Side-chain recognition of a DUF2283 protein by an antibody Fv

The target was a DUF2283 domain-containing protein from Cyanobacteriota: MKVIYDATKDILQIVFKDAPVEYFSEDRSGVTIDYDADDQIVALEIQAASKLVDNPRAVDHAVMD

The starting heavy (HC) and light (LC) chains, each numbered sequentially, were: VH: EVQLQESGPGLVKPGGSLSLSCAASGFSLDSFRSSWVRQTPERGLEWVAYISATDFSQYAPSTVKGRFTVSRDNAKNTLYLQMNSLTSEDTAVYYCAAKNSDGGTRRDYWGQGTLVTVSS VL: DIQMTQSPASLSASVGDRVTITCRASENIYDLLAWYQQKPGKSPKLLVYNADDLAEGVPSRFSGSGSGTDFSLTISSLQPEDFATYYCQHFYRKSFTFGSGTKLEIK

The predicted pose of the binder on its target:
């Protein structure tokens, strides 16, 4: 899983898998959901991320067993 | 002041090409999802093309796919629509639009529209 | 593609009337639907998004409702400036089709 923050555009992208995007949709919050040819989610795209996420430049990753 | 402004009206012969531009001022297009929408009295509003904030392009049904290309030049803050192999069915008013959500507030900006006429 | 069936195609009403316009999707679009107002010679203006969220600066007499496939836009007390054509548009998977429009004429 990749997390890419483009600070110039203020776009946070969360990439679930390395597959070509075939189409997209939006969710209720205006997040873009990218899909592959098999209708599986590839990525999320969050516009104006600094207004929605506390710190888009940092990720706090934890594994809970 | 926020504004989207399409290029001036165009007259093109059938089979010809035309490039539309849409200049943004008062905000940056590079953080917006942008689209082209066209309109005739007979068909109403019809979405044509969309470009995501990450430069993924998507086009309306196959009749416009392959003939039209949407692009964005962030340095010029301008959205483009390249239209090739035009027919009289492409005669319409073309609008550019940009939308963005910033923490629960939706921004929805539209240009004034520009007439494209495909006629001999 | 998802078809958007809008009705009625046209409607006449008097100032002060309550008006309801409907939009039906050919498949479930959840609540990913917007309503636009367009006055003659002007570009469309967003009224409602996510089926029932009123856009900034839109008068409270406008309201949207619905989810799934059946949606409506209601004007609770029609004003002279509400003469316009109204369009729905969805933002669910693959396409972003508009309804055919509803022309609202004031008697």
């Amino acid at each position: 899983m990749k997390v890419i923050y483009d600070a110039t555009k203020d776009i946070l992208q969360i990439v679930f898998k390395d597959a070509p995007v075939e189409y997209f949709s939006e969710d209720r919050s205006g997040v873009t959901i990218d899909y592959d040819a098999d209708d599986q989610i590839v990525a999320l795209e969050i516009q104006a991320a600094s207004k929605l996420v506390d710190n888009p430049r940092a990720v706090d990753h934890a594994v809970m067993d | 002041e926020v504004q989207l402004q399409e290029s001036g009206p165009g007259l093109v012969k059938p089979g010809g090409s035309l490039s539309l531009s849409c200049a943004a001022s008062g905000f940056s297009l590079d953080s917006f999802r942008s689209s082209w929408v066209r309109q005739t009295p007979e068909r109403g509003l019809e979405w044509v093309a969309y470009i995501s904030a990450t430069d993924f392009s998507q086009y309306a049904p196959s009749t416009v796919k392959g003939r039209f290309t949407v692009s964005r030049d962030n340095a010029k803050n301008t959205l483009y629509l390249q239209m090739n192999s035009l027919t009289s069915e492409d005669t319409a008013v073309y609008y550019c639009a940009a939308k963005n959500s910033d923490g629960g507030t939706r921004r929805d900006y539209w240009g004034q529209g520009t007439l494209v006429t495909v006629s001999s | 593609d998802i078809q958007m069936t809008q009705s009625p195609a046209s409607l006449s009403a008097s100032v002060g009337d309550r008006v309801t316009i409907t939009c039906r999707a050919s498949e479930n679009i959840y609540d990913l639907l917007a309503w636009y107002q367009q006055k003659p010679g002007k570009s469309p203006k967003l009224l409602v998004y996510n089926a029932d969220d009123l856009a900034e600066g839109v008068p409270s007499r406008f309201s949207g409702s619905g989810s799934g496939t059946d949606f409506s836009l209601t004007i609770s007390s029609l004003q002279p400036e509400d003469f316009a054509t109204y369009y729905c548009q969805h933002f669910y998977r693959k396409s972003f089709t508009f309804g055919s429009g509803t022309k609202l004429e004031i008697k």

All structures and changes in binding were computed, and none was confirmed by measurement.

Round 1. Once HC Phe32 to Tyr, HC Arg33 to Leu and LC Asp31 to Gly were made, the binder was predicted to grip far more loosely than the parent sequence. No reliable complex emerged. Arg33, in CDR-H1, had formed a salt bridge with target Glu26 and hydrogen bonds to target Gly30, Thr32 and Gln47, while Asp31 had paired with target Arg28. Neither replacement could supply those polar contacts, although no single swap could be blamed.

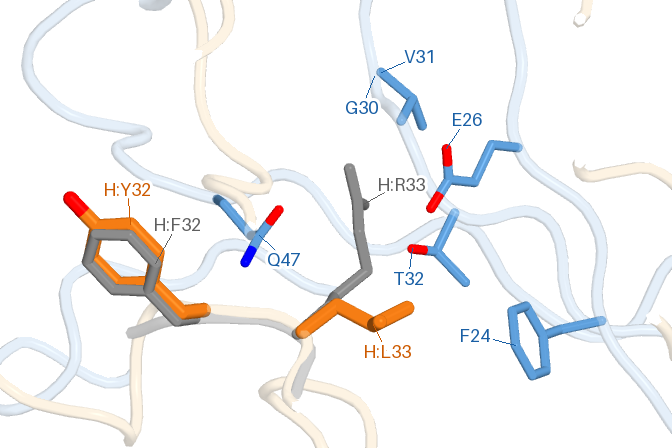
HC Arg33 to Leu and Phe32 to Tyr, laid onto the parent pose near target Glu26 and Gln47, with old side chains gray, new ones orange and target residues blue. The close-ups each come from a single predicted structure, whose polar contacts are dashed; only those that persist from model to model count as bonds in the text.

Round 2. For HC Arg33 to Lys, HC Ser101 to Lys and LC Ser95 to Pro, the computed call was far worse. Ser101, in CDR-H3, had hydrogen-bonded to the backbone of target Ser29, whereas Ser95 had no stable contact. Proline might have distorted CDR-L3, but without a dependable model the cause remained open.

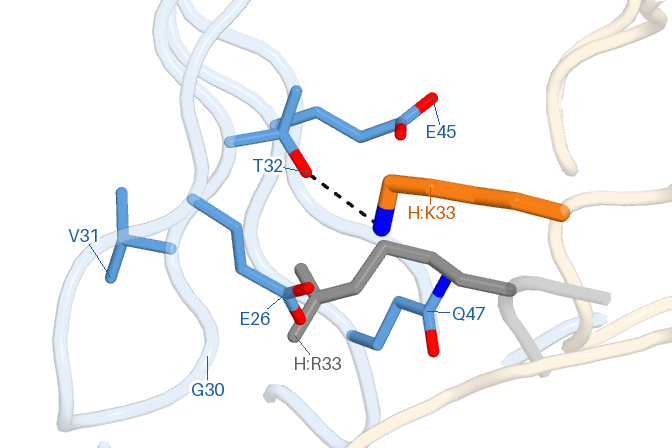
HC Arg33 to Lys near target Glu26, Thr32 and Gln47.

Round 3. Predicted binding under HC Phe56 to Pro and LC Leu32 to Ile was impaired. Phe56, in CDR-H2, had covered target Val21, Tyr23 and Phe24, and Leu32 had rested against target Glu26 and Asp27. The variant could not be placed with confidence; losing a broad aromatic surface was one plausible cost.

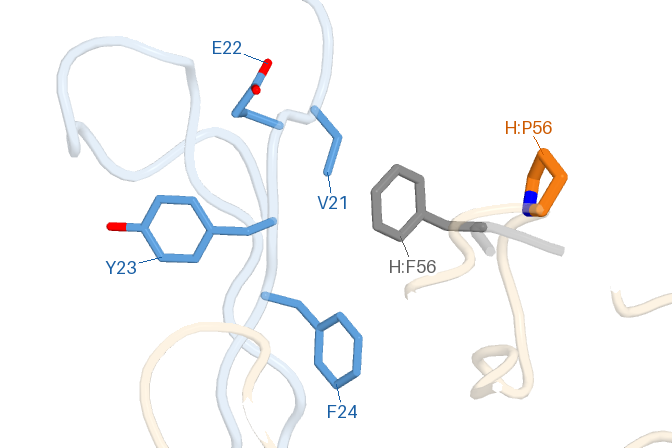
HC Phe56 to Pro, laid onto the parent pose beside target Val21, Tyr23 and Phe24.

Round 4. With HC Asp30 to Glu and HC Arg33 to Phe, the binder was expected to hold about as tightly as the parent sequence. Glu30 still touched target Lys9. Phe33 gave up the salt bridge and hydrogen bonds but lay against target Thr32 and Gln47, suggesting that packing could compensate for polar contacts here.

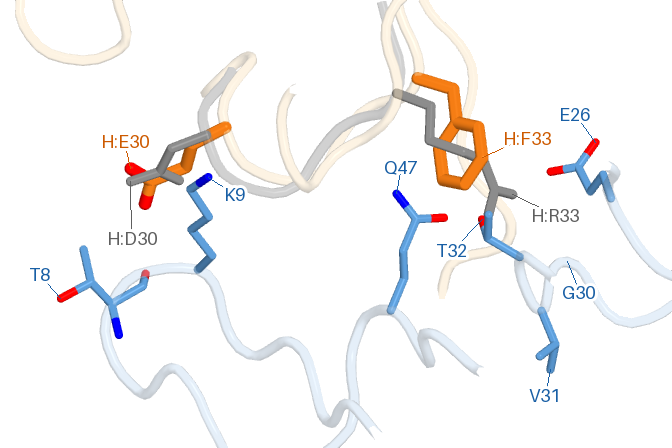
HC Arg33 to Phe and Asp30 to Glu near target Lys9, Thr32 and Gln47.

Round 5. HC Ser31 to His, HC Thr54 to Leu and HC Asn100 to Ser drew a computed call of no difference. His31 added a hydrogen bond to the backbone of target Thr8. Leu54 exchanged a hydrogen bond with target Glu45 for packing on target Ile11 and Gln13, while position 100 still only grazed target Gln47. Gains and losses apparently balanced.

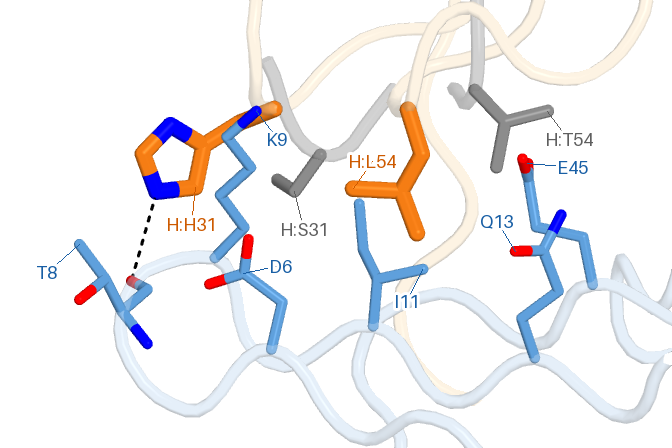
HC Thr54 to Leu and Ser31 to His near target Thr8, Ile11, Gln13 and Glu45.

Round 6. Under HC Ala53 to Ile and HC Ser101 to Arg, modelled binding was preserved. Ile53 spread across target Ile11, Glu45 and Gln47 but lost a backbone hydrogen bond to target Lys9. Arg101 bonded to the backbone of target Arg28 instead of Ser29, and its own backbone reached target Gln47. Both sites evidently had room for larger residues.

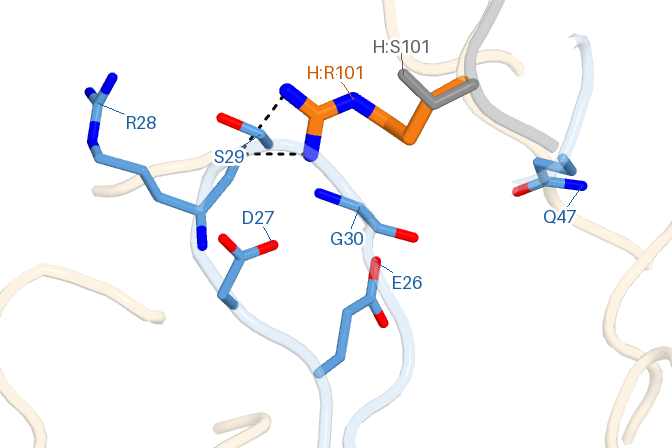
HC Ser101 to Arg near target Arg28, Gly30 and Gln47.

Round 7. After HC Tyr50 to Phe, LC Asp31 to Asn and LC Asp53 to Asn, the predicted grip was looser, and no trustworthy pose was obtained. Tyr50 had packed against target Phe24, and both aspartates had formed salt bridges with the target's loop residue Arg28. Neutralizing them was a likely cost, though inseparable from the loss of the tyrosine hydroxyl.

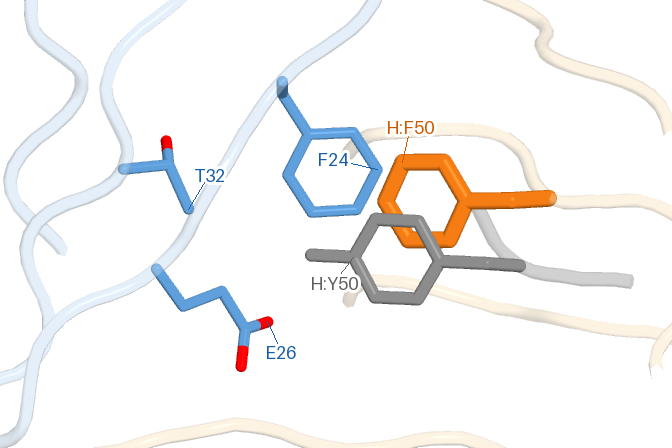
HC Tyr50 to Phe near target Phe24, Glu26 and Thr32.

Round 8. For HC Arg33 to Lys alone, the computed call was better, and this variant became the parent sequence. Lysine kept arginine's salt bridge and hydrogen bonds while adding packing against target Glu26 and Thr32. Its slimmer tip may have fitted between these strand residues more easily. The setback in round 2 therefore probably involved the accompanying swaps.

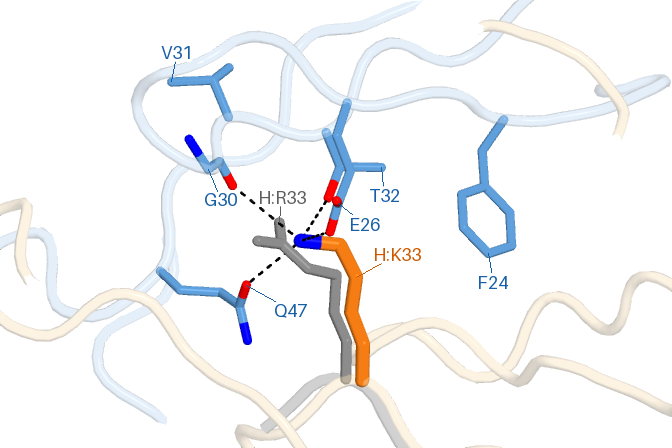
HC Arg33 to Lys among target Glu26, Gly30, Thr32 and Gln47.

Round 9. Predicted binding under HC Ser52 to Arg was impaired. Arginine kept serine's contact with target Phe24 and added salt bridges to target Asp34 and Glu45. However, HC Phe56 lost its packing on target Glu22 and Tyr23, and HC Lys33 its packing on target Thr32. The long side chain seemed to disturb its neighbours more than the new charge pairs repaid.

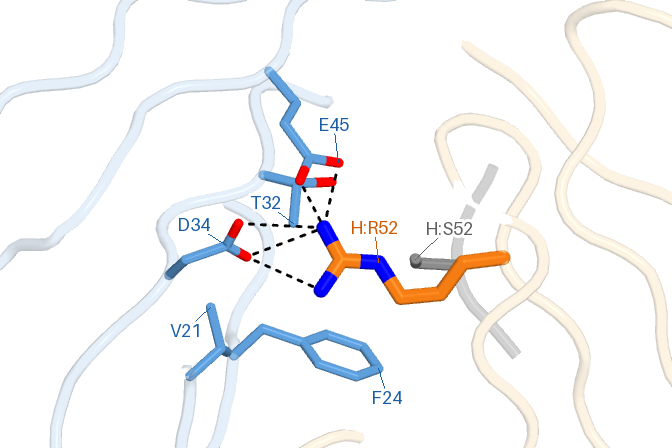
HC Ser52 to Arg near target Phe24, Asp34 and Glu45.

Round 10. Once LC Asp53 to Tyr was made, the binder was expected to hold more loosely than the parent sequence. This CDR-L2 position traded its salt bridge with target Arg28 for a hydrogen bond and packing. Together with round 7, the result suggested that Arg28 preferred an acidic partner here.

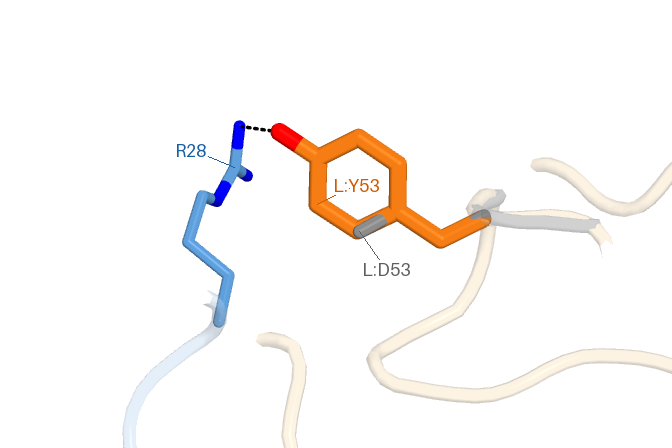
LC Asp53 to Tyr beside target Arg28, with the old binder laid onto the new pose.

Round 11. HC Ala53 to Val, HC Asn100 to Leu and HC Ser101 to Tyr earned a computed call of better, and all three were carried forward. Val53 added packing on target Ile11, and Leu100 settled against target Gln47, which asparagine had scarcely reached. Tyr101 covered target Ser29 and Gly30, while its backbone and that of HC Lys99 hydrogen-bonded to Gln47. A closer fit around that glutamine plausibly explained the joint gain.

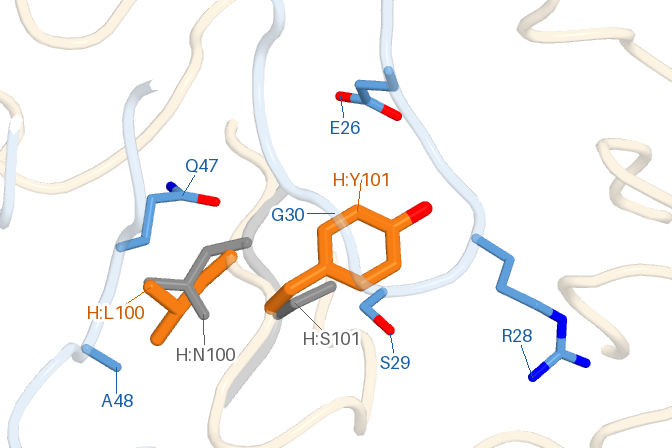
HC Ser101 to Tyr and Asn100 to Leu near target Ser29, Gly30 and Gln47.

Round 12. Under HC Thr54 to Ser, predicted binding was preserved, and threonine stayed. Serine retained the hydrogen bond to target Glu45 but not the packing, so the methyl group appeared to contribute little.

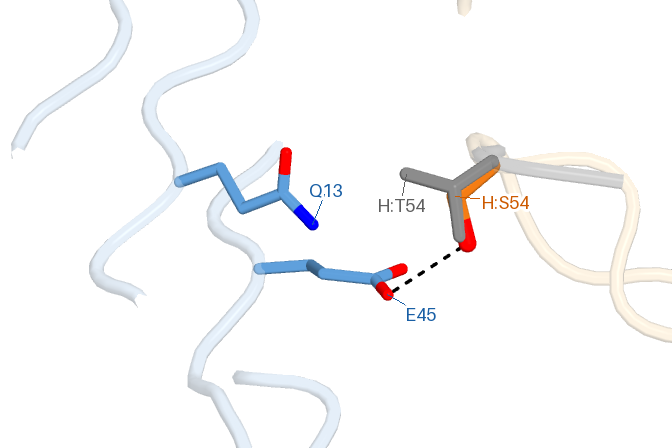
HC Thr54 to Ser near target Gln13 and Glu45.

Round 13. With HC Leu100 to Pro, the modelled grip was far looser than that of the parent sequence. Proline hardly reached target Gln47, and HC Tyr101 lost its backbone hydrogen bond to that residue. HC Lys33 also lost its bond to target Gly30. The rigid ring probably reshaped CDR-H3 as well as removing leucine's packing.

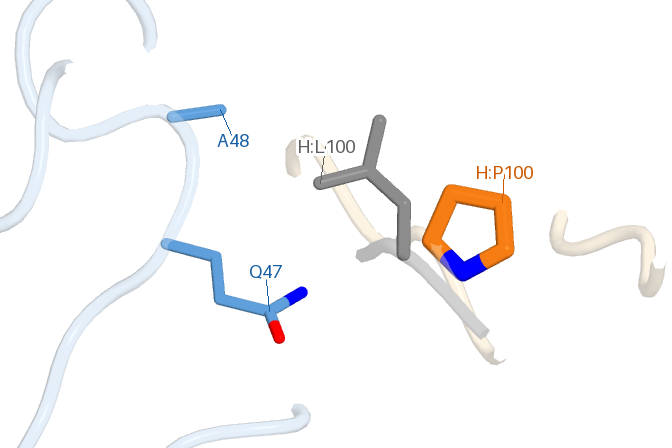
HC Leu100 to Pro near target Gln47 and Ala48.

Round 14. For HC Asp30 to Gly and HC Ser31 to Gly, the computed call was better, and the pair entered the parent sequence. Both positions largely withdrew from target Lys9, but Gly31 kept the backbone hydrogen bond to target Gln47, and HC Val53 gained packing on target Glu45. The contacts did not clearly explain the gain; a more flexible CDR-H1 may have helped.

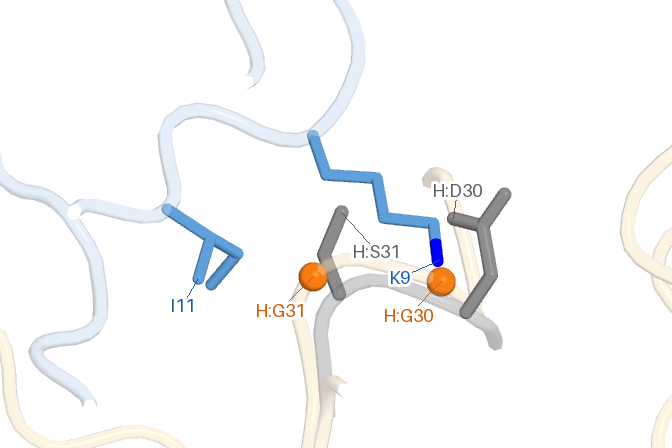
HC Ser31 to Gly and Asp30 to Gly near target Lys9 and Ile11.

Round 15. Predicted binding under HC Leu100 to Asn and LC Asn50 to Tyr was severely impaired. Asn100 only brushed target Gln47, and HC Tyr101 again lost its backbone bond there. LC Tyr50 added contacts with target Asp27, but LC Leu32 lost its packing on target Arg28. Either swap, or both, could have been responsible.

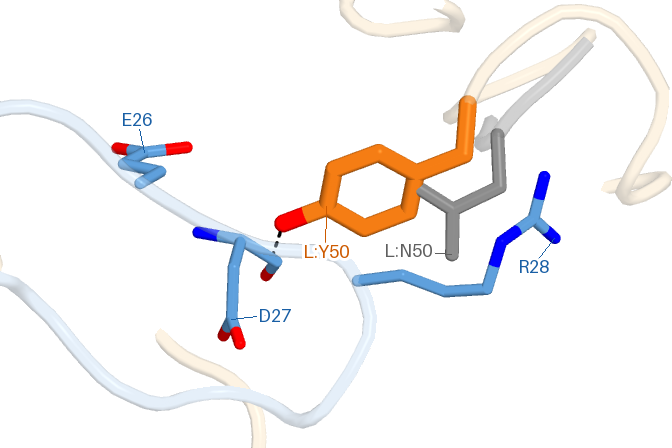
LC Asn50 to Tyr near target Glu26, Asp27 and Arg28.

Round 16. Once LC Asn50 to Gln was made, the binder was predicted to grip more loosely than the parent sequence. Glutamine kept the hydrogen bond to the backbone of target Arg28, but neither it nor LC Leu32 packed against that residue any longer. The extra methylene apparently spoiled a close fit.

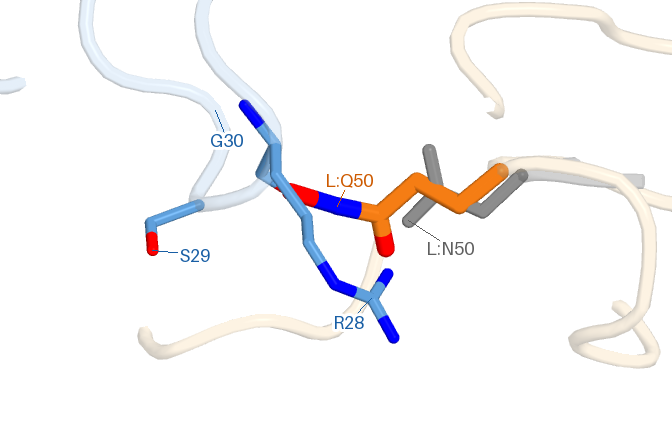
LC Asn50 to Gln near target Arg28, Ser29 and Gly30.

The best design was that of round 14, carrying HC Gly30, Gly31, Lys33, Val53, Leu100 and Tyr101 with an unchanged LC. It was predicted to bind far better than the starting design, with moderate confidence in the modelled interface. Its sequence was: VH: EVQLQESGPGLVKPGGSLSLSCAASGFSLGGFKSSWVRQTPERGLEWVAYISVTDFSQYAPSTVKGRFTVSRDNAKNTLYLQMNSLTSEDTAVYYCAAKLYDGGTRRDYWGQGTLVTVSS VL: DIQMTQSPASLSASVGDRVTITCRASENIYDLLAWYQQKPGKSPKLLVYNADDLAEGVPSRFSGSGSGTDFSLTISSLQPEDFATYYCQHFYRKSFTFGSGTKLEIK

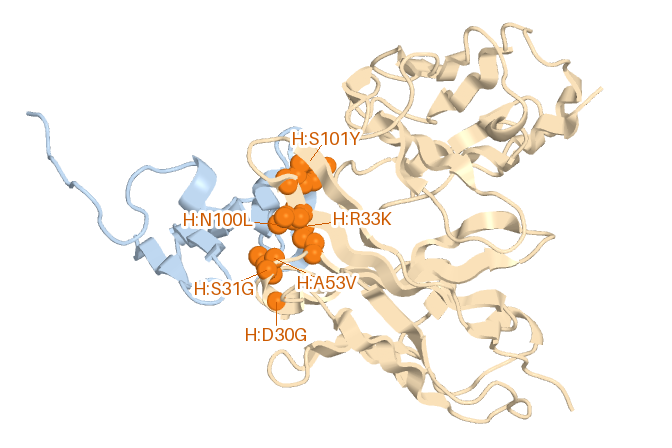
The final complex, with the target pale blue, the binder pale orange and side chains that differ from the start as orange spheres.

The predictions favored a binder that met three parts of the target. Around target Glu26, Thr32 and Gln47, they favored lysine at HC 33, nonpolar packing from HC Val53 and Leu100, and Tyr101 over the adjoining target loop, with backbone hydrogen bonds to Gln47 and paired glycines at HC 30 and 31. At target Tyr23 and Phe24, the best model retained aromatic cover from HC Tyr50, HC Phe56 and LC Phe96, beside a small HC Ser52. At target Arg28, it retained acidic LC Asp31 and Asp53 and the short amide of LC Asn50.

The predictions disfavored proline at HC 100, arginine at HC 52, longer side chains at LC 50 and loss of charge at LC 53. Even new salt bridges brought no predicted benefit when they came at the expense of neighbouring packing.